# Reshaping a nanobody against a bacterial EVE domain protein

The starting design is a 117-residue nanobody that sits mainly against the loops of its target, a bacterial EVE domain-containing protein.

Target sequence: MAYFLAKTDPETYAIEQLEQEQRTTWDGVRNAQAVRFIQTMKPGDTMLIYHSMGGAALVGEARVISEPRPDEHDSKSWVVDVEFVRRFATPVTLREIKETHLFDDWSLIRQSRLSTMSVPEKFVEWLRAKHILEVR

Starting nanobody: EVQLVESGGGLVQPGGSLRLSCAASGGTFSFHSMGWFRQAPGKEREFVAAIRWSDGRTAYADSVKGRFTISADNSKNTAYLQMNSLKPEDTAVYYCAKVGIVEATDWGQGTLVTVSS

Here is the predicted structure of the unmutated complex.
């Protein structure tokens, strides 16, 4: 299964709200590159949740539970349904990620405005080594 | 596409109140949330408040908590911002927007609120 990173502004939608809802439609993605990532998602894929404001960090994970589809309310957007999986006990900050210098070519580092992206396999392994993601 | 029209701005004295309205038209209204943002001269646009259509859950910026109340009337496709105990620092152009999980879109034209004696 593939891993994706998705950003949200915690002032408008935080991981705590996803945890409370358990399931939601992941919407509001209009950037063409980000939409193409949404379009590649499949049920069972992992979505790592990243808070873009106030502390710029990975905060948890969700699971993709639908095929992607056009947003019927926004012709430039595509959506996917997700369900909450877990909050991380310790957020993984952007600063911490940058200071490794292991991921300098990754879109998270190179494209600060991109809200949805694939996660490199080496980053998944790094999170597992830190005991943040479970070994599968 | 959703079109949003703000109204209710104006001049008010410190300590006063205003109620802003944001009427949505032209699209369906099952988007995730509607929100208010503001931009003071020379400053960046900042979040003020949001309300989720499905369950009425609200979020507020710390600077307005306890003074501002967001509400919605789904039958009229309208969101409201009740602004009480207004201060000069609340002076700004107030914009409403459709708020998805990832970003706000479909911005209105804005309505000016001036808090001055």
């Amino acid at each position: 299964m593939a891993y994706f990173l998705a950003k949200t502004d915690p002032e408008t939608y935080a991981i705590e709200q996803l945890e409370q809802e358990q399931r939601t439609t992941w919407d509001g993605v209009r950037n063409a590159q980000a939409v193409r990532f949404i379009q590649t998602m499949k049920p069972g894929d992992t979505m790592l949740i990243y808070h873009s404001m106030g502390g710029a960090a990975l905060v948890g994970e969700a699971r993709v539970i639908s095929e992607p589809r056009p947003d019927e309310h926004d012709s430039k957007s595509w959506v996917v349904d997700v369900e909450f999986v877990r909050r991380f006990a310790t957020p993984v900050t952007l600063r911490e990620i940058k200071e490794t210098h292991l991921f300098d070519d990754w879109s998270l580092i190179r494209q600060s405005r991109l809200s949805t992206m694939s996660v490199p396999e080496k980053f998944v392994e790094w999170l597992r080594a830190k005991h943040i993601l479970e070994v599968r | 596409e959703v079109q949003l029209v703000e109204s209710g701005g104006g001049l008010v004295q410190p300590g006063g109140s205003l109620r802003l309205s944001c009427a949505a038209s032209g699209g369906t209204f099952s988007f995730h949330s509607m929100g208010w943002f503001r931009q003071a001269p020379g400053k960046e646009r900042e979040f003020v408040a949001a309300i989720r259509w499905s369950d009425g859950r609200t979020a507020y910026a710390d600077s307005v908590k306890g003074r501002f109340t967001i509400s919605a009337d789904n039958s009229k496709n309208t969101a409201y911002l009740q602004m009480n105990s207004l201060k000069p620092e609340d002076t700004a152009v107030y914009y409403c927007a459709k708020v998805g999980i990832v970003e706000a879109t479909d911005w209105g034209q804005g309505t000016l609120v001036t808090v001055s004696s």

Every structure, contact and binding change here is a computational prediction rather than an observation. Residues are numbered sequentially along each chain, not by an antibody scheme.

Of the binder's three recognition loops, CDR3 lies along target residues W26 to R30, with its I101 and V102 hydrogen bonding backbone to backbone with target D27. CDR1 meets target H73 and Y13, while CDR2 reaches the helix carrying target Q20 and E21.

## G100P

G100, in CDR3, only grazes target D27 and G28. The predicted effect of a swap to proline on binding is detrimental.

No reliable bound pose emerges. Proline restricts the backbone, which this version of the binder may not accommodate.

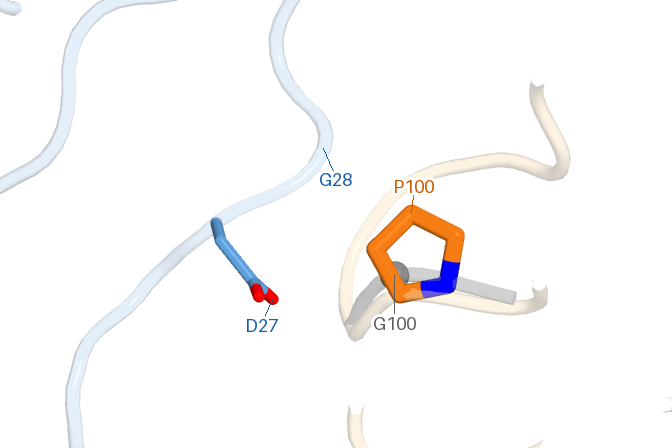
G100P beside target D27 and G28, with the old residue gray, the new one orange and target residues blue. Here and below, any dashes link polar atoms that lie close in one sampled model; the description keeps to bonds found in a majority of the models.

## G100Q and D106W

The same glycine becomes glutamine, and CDR3's D106, which forms a salt bridge with target R30 near the like-charged target D74, becomes tryptophan. If these swaps go ahead, the starting design is expected to remain the better binder.

The variant's placement is uncertain. Crowding at position 100 or removal of the salt bridge could be responsible.

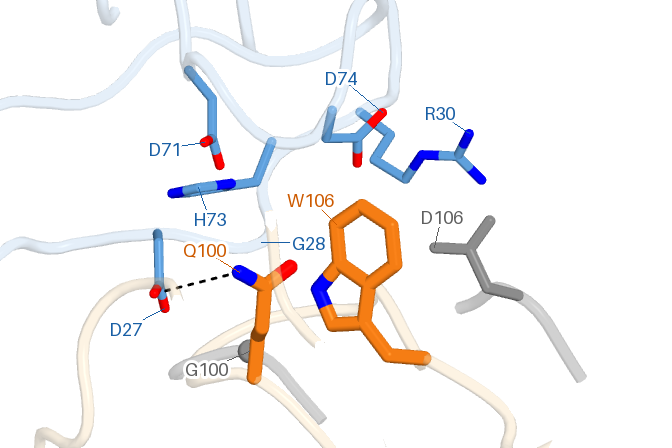
G100Q and D106W with target D27, G28, R30 and D74.

## F29A and T105S

CDR1's F29, with no steady target contact, becomes alanine, while CDR3's T105, resting against target R30, becomes serine. In silico, this looks like an upgrade, and both swaps carry forward.

A29 now meets target H73, and S105 stays against target R30. Binder R57 and E103 gain packing against target Q17 and R30 respectively, although binder E1 and D106 lose their salt bridges to that arginine. Smaller side chains may let the loops settle differently.

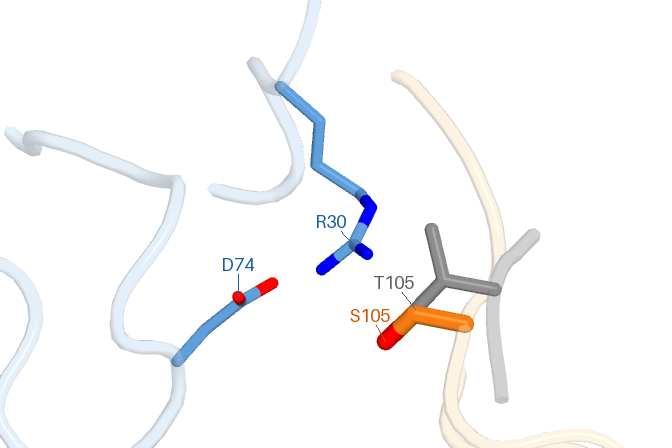
T105S with target R30 and D74.

## G100L

Leucine replaces binder G100, still brushing target D27 and G28. This variant's predicted binding falls far short of the best design so far.

It finds no convincing pose, suggesting too little room here for a large, branched side chain.

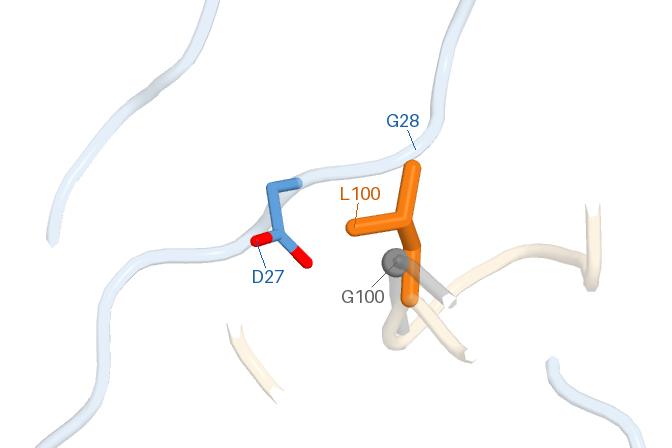
G100L with target D27 and G28.

## S30T and R57K

CDR1's S30, just touching target H73, becomes threonine, and CDR2's R57, against target Q17, becomes lysine. With these swaps, the binder is predicted to rank below the best design so far.

T30 packs and hydrogen bonds with target H73, while K57 keeps target Q17 and bonds to Q20. Those gains don't explain the decline, though binder K98 now sits near target R30 and may be repelled.

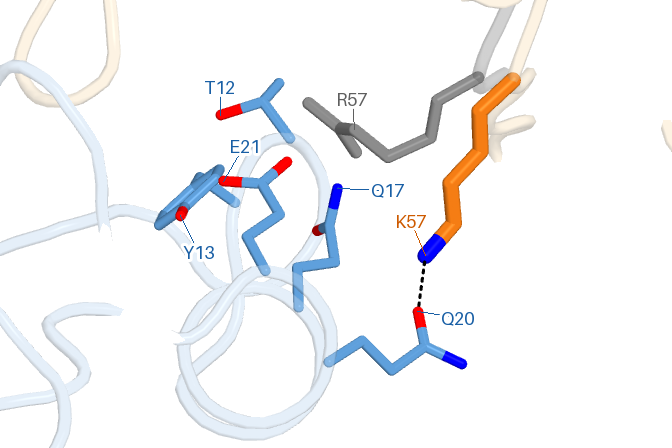
R57K with target Q17, Q20 and E21.

## H32R and R57F

CDR1's H32, lying against target H73, becomes arginine, and binder R57, against target Q17, becomes phenylalanine. The result is a stronger predicted hit than the best design so far, and both swaps stay.

R32 forms salt bridges with target E21 and D27 and hydrogen bonds with target T24 and the T25 backbone. F57 keeps the Q17 contact. Arginine's reach and positive charge plausibly suit this acidic patch, but neither swap is tested alone.

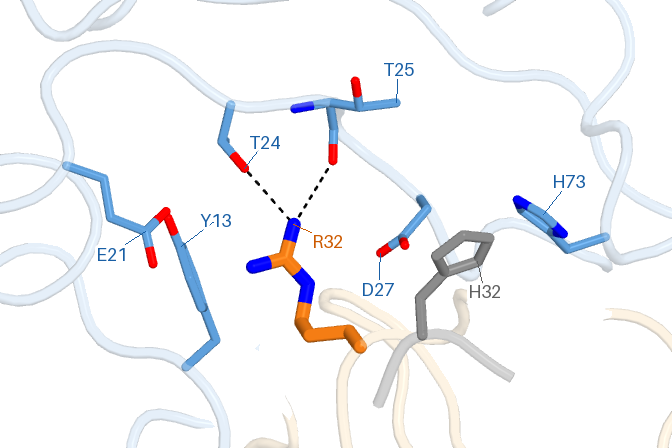
H32R with target E21, T24, T25 and D27.

## F57L and K98R

Leucine replaces binder F57, against target Q17, and arginine replaces CDR3's K98, which hydrogen bonds to target H73's backbone. The computed effect on binding is about neutral, and neither swap is kept.

L57 only skims target Q17. R98 keeps the backbone bond and adds a salt bridge to target D74, but approaches the positive target R30, while binder E1 loses its bonds to target S75. Gains and losses may cancel.

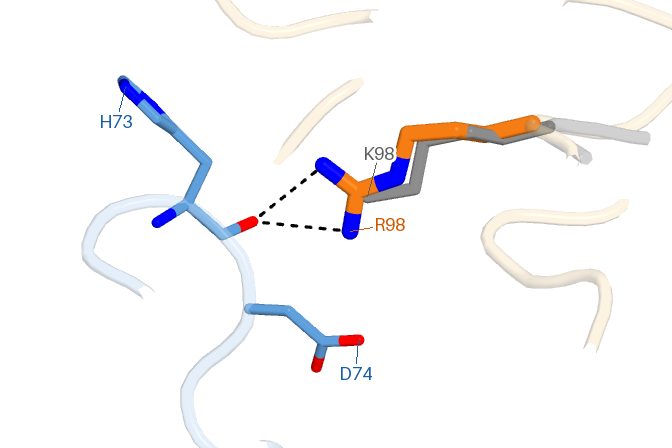
K98R with target H73 and D74.

## T28I and E103Y

CDR1's T28, which packs and hydrogen bonds with target H73, becomes isoleucine. CDR3's E103, which bonds to the backbone of target G28 and R30 and leans on the latter, becomes tyrosine. With both changes, the best design so far is expected to remain the better binder by far.

No dependable pose results. The missing hydroxyl or the bulky new ring could be the cause.

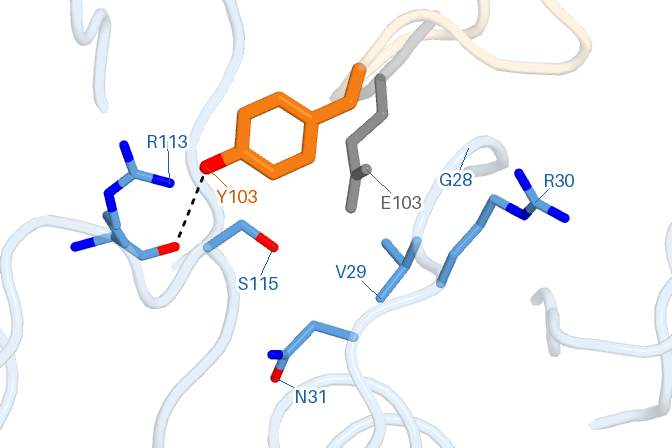
E103Y with target G28, V29, R30 and N31.

## R52Y

CDR2's R52, the salt bridge partner of target E21, becomes tyrosine. Checked computationally, this looks like a major downgrade.

The binder has no clear placement. Tyrosine cannot replace the positive charge, suggesting that the salt bridge is an anchor.

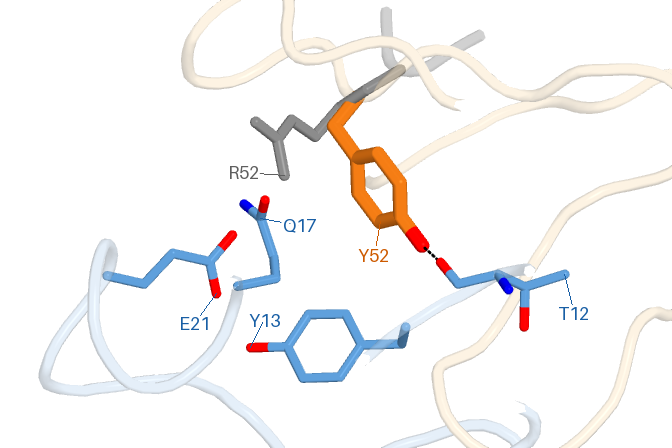
R52Y with target Y13, Q17 and E21.

## G100P in the current design

Binder G100, lightly touching target D27 and G28, again becomes proline. The variant's modelled binding outperforms the best design so far, and proline carries forward.

P100 nestles against both residues and binder S30 packs against target H73, although binder E1 and E103 lose hydrogen bonds to target S75 and R30 respectively. The same swap hurt the starting design, so the intervening changes may have positioned CDR3 to suit a compact, rigid ring.

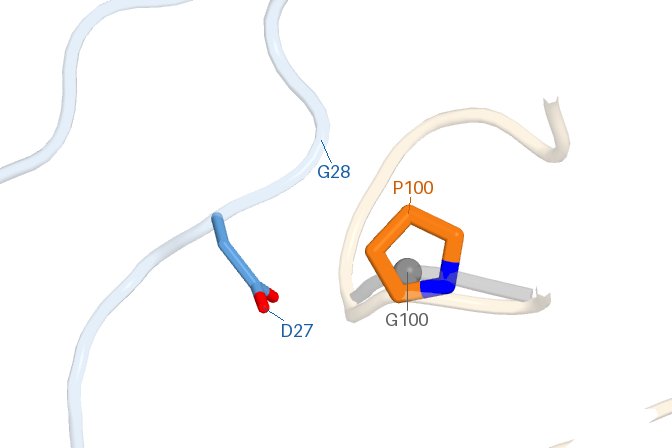
G100P with target D27 and G28.

## S30G

Binder S30, now against target H73, becomes glycine. With S30G, the binder is predicted to rank above the best design so far, and the swap is kept.

G30 hardly reaches target H73, so contacts don't explain the gain. Extra backbone freedom may help CDR1 settle.

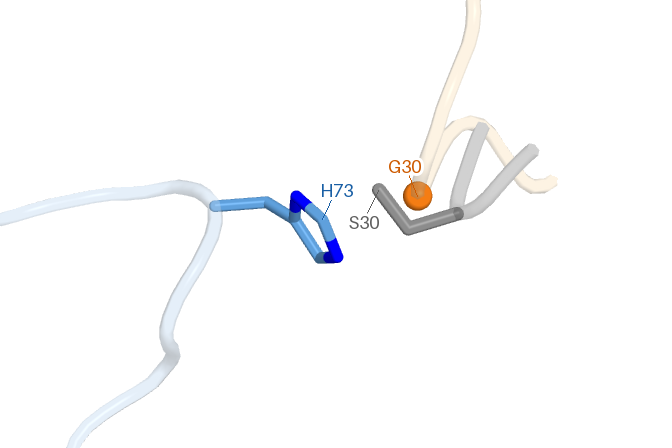
S30G with target H73.

## R32Y and K98D

Tyrosine replaces binder R32, which links target E21, T24, T25 and D27, and aspartate replaces binder K98, bonded to target H73's backbone. This is a far weaker predicted hit than the best design so far.

Its pose is unresolved. Removing two positive charges and adding a negative one probably suits this acidic surface poorly.

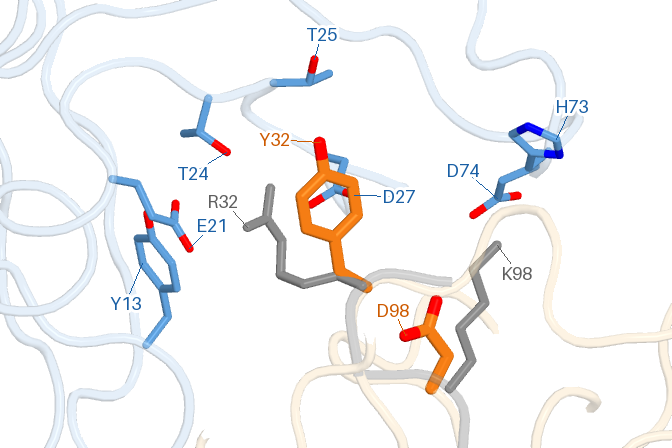
R32Y and K98D laid onto the earlier design's pose, with target E21, D27, H73 and D74.

## V99L and I101E

In CDR3, V99, against target T12, becomes leucine. I101, which rests on target Y13 and W26 and bonds through its backbone to target D27, becomes glutamate. The predicted effect on binding is severely detrimental.

No trustworthy pose appears. Pressing a charge against aromatic rings is probably costly, though the larger leucine may contribute.

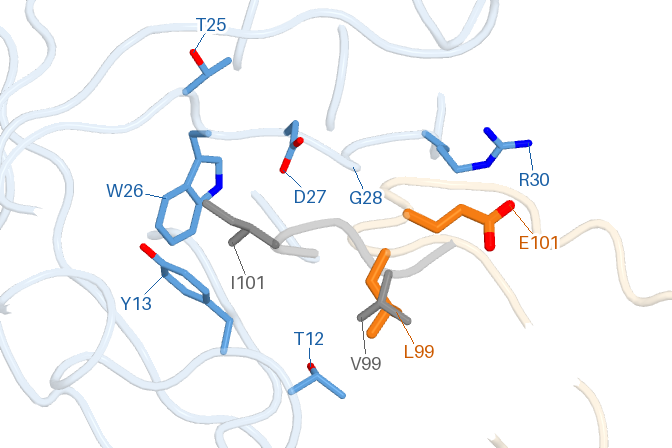
V99L and I101E laid onto the earlier design's pose, with target T12, Y13, W26 and D27.

## D55I and F57S

In CDR2, D55, with no consistent target contact, becomes isoleucine, and F57, against target Q17, becomes serine. If these go ahead, the best design so far is predicted to stay the better binder.

I55 packs against target E21 and S57 hydrogen bonds to it. Binder R32, however, loses its bonds to target E21, T24 and T25 and nears the positive target R69. That disruption may outweigh the new contacts.

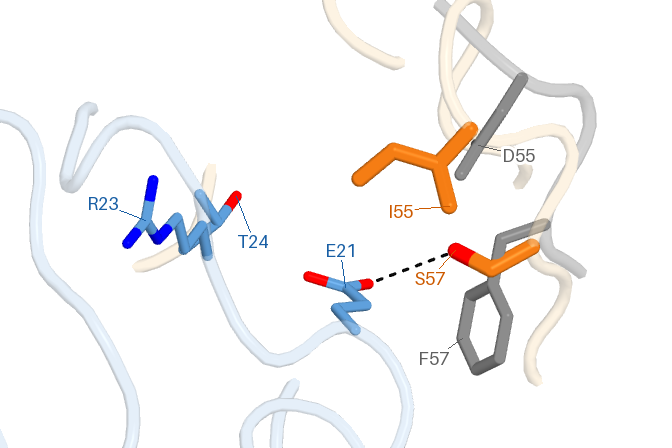
D55I and F57S with target E21, R23 and T24, the old binder laid onto the new pose.

## A29S and S105D

Binder A29, whose backbone bonds to target H73, becomes serine, and binder S105, against target R30, becomes aspartate. In silico, this looks like a steep downgrade.

The variant cannot be placed with confidence. Aspartate might attract target R30, but nearby target D74 could repel it, and the serine may also matter.

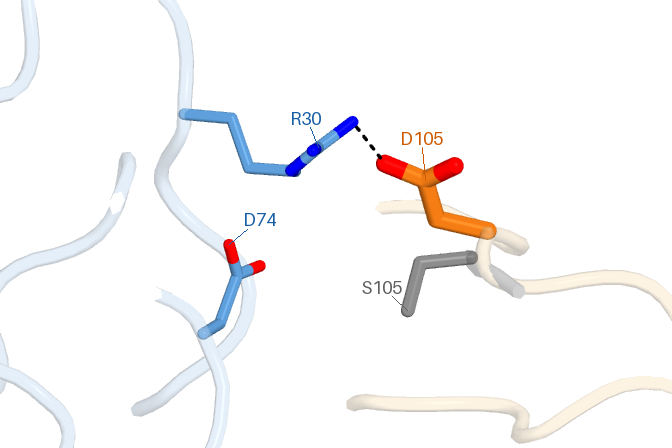
S105D with target R30 and D74.

## E103N

Binder E103, which pairs backbones with target G28 and lies against target R30, becomes asparagine. The variant's predicted binding greatly underperforms the best design so far.

N103 hydrogen bonds to target G28's backbone but no longer packs against R30. Glutamate's length and charge both plausibly matter beside that arginine.

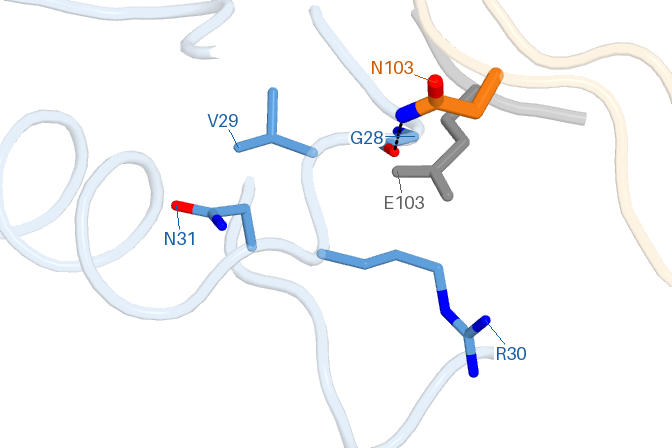
E103N with target G28, V29, R30 and N31.

## The resulting design

The overall best carries F29A, S30G, H32R, R57F, G100P and T105S. It is predicted to bind far better than the start, with a confidently modelled interface.

Final nanobody: EVQLVESGGGLVQPGGSLRLSCAASGGTAGFRSMGWFRQAPGKEREFVAAIRWSDGFTAYADSVKGRFTISADNSKNTAYLQMNSLKPEDTAVYYCAKVPIVEASDWGQGTLVTVSS

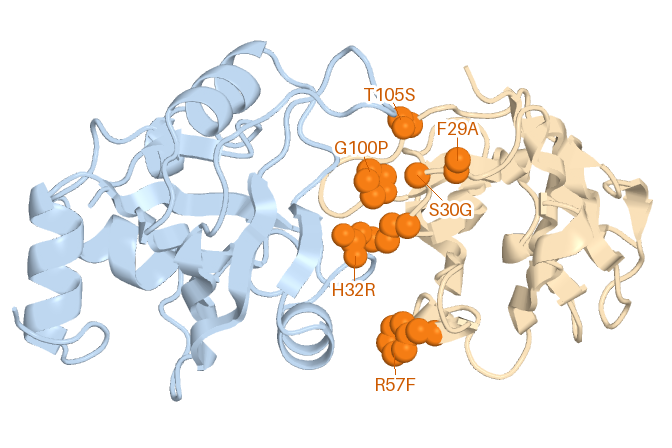
The final complex, with the target pale blue, the binder pale orange and side chains that differ from the start as orange spheres.

## What this target wants

The predictions favor a CDR3 that pairs backbones with target D27 and G28, sets hydrophobic I101 and V102 against target W26, and lays E103 along target R30. Binder F47 and V99 cover target T12. They also favor arginines at binder positions 32 and 52, facing target E21, with K98 reaching target H73's backbone.

Around that core, the preferred binder has small residues at 29, 30 and 105 and a hydrophobic one at 57, though only position 30 is tested alone. Proline at 100 helps only once other swaps are in place.

The predictions argue against removing those arginines, shortening E103 or putting long side chains at 100. Less directly, paired swaps warn against acidic residues at binder positions 98, 101 and 105.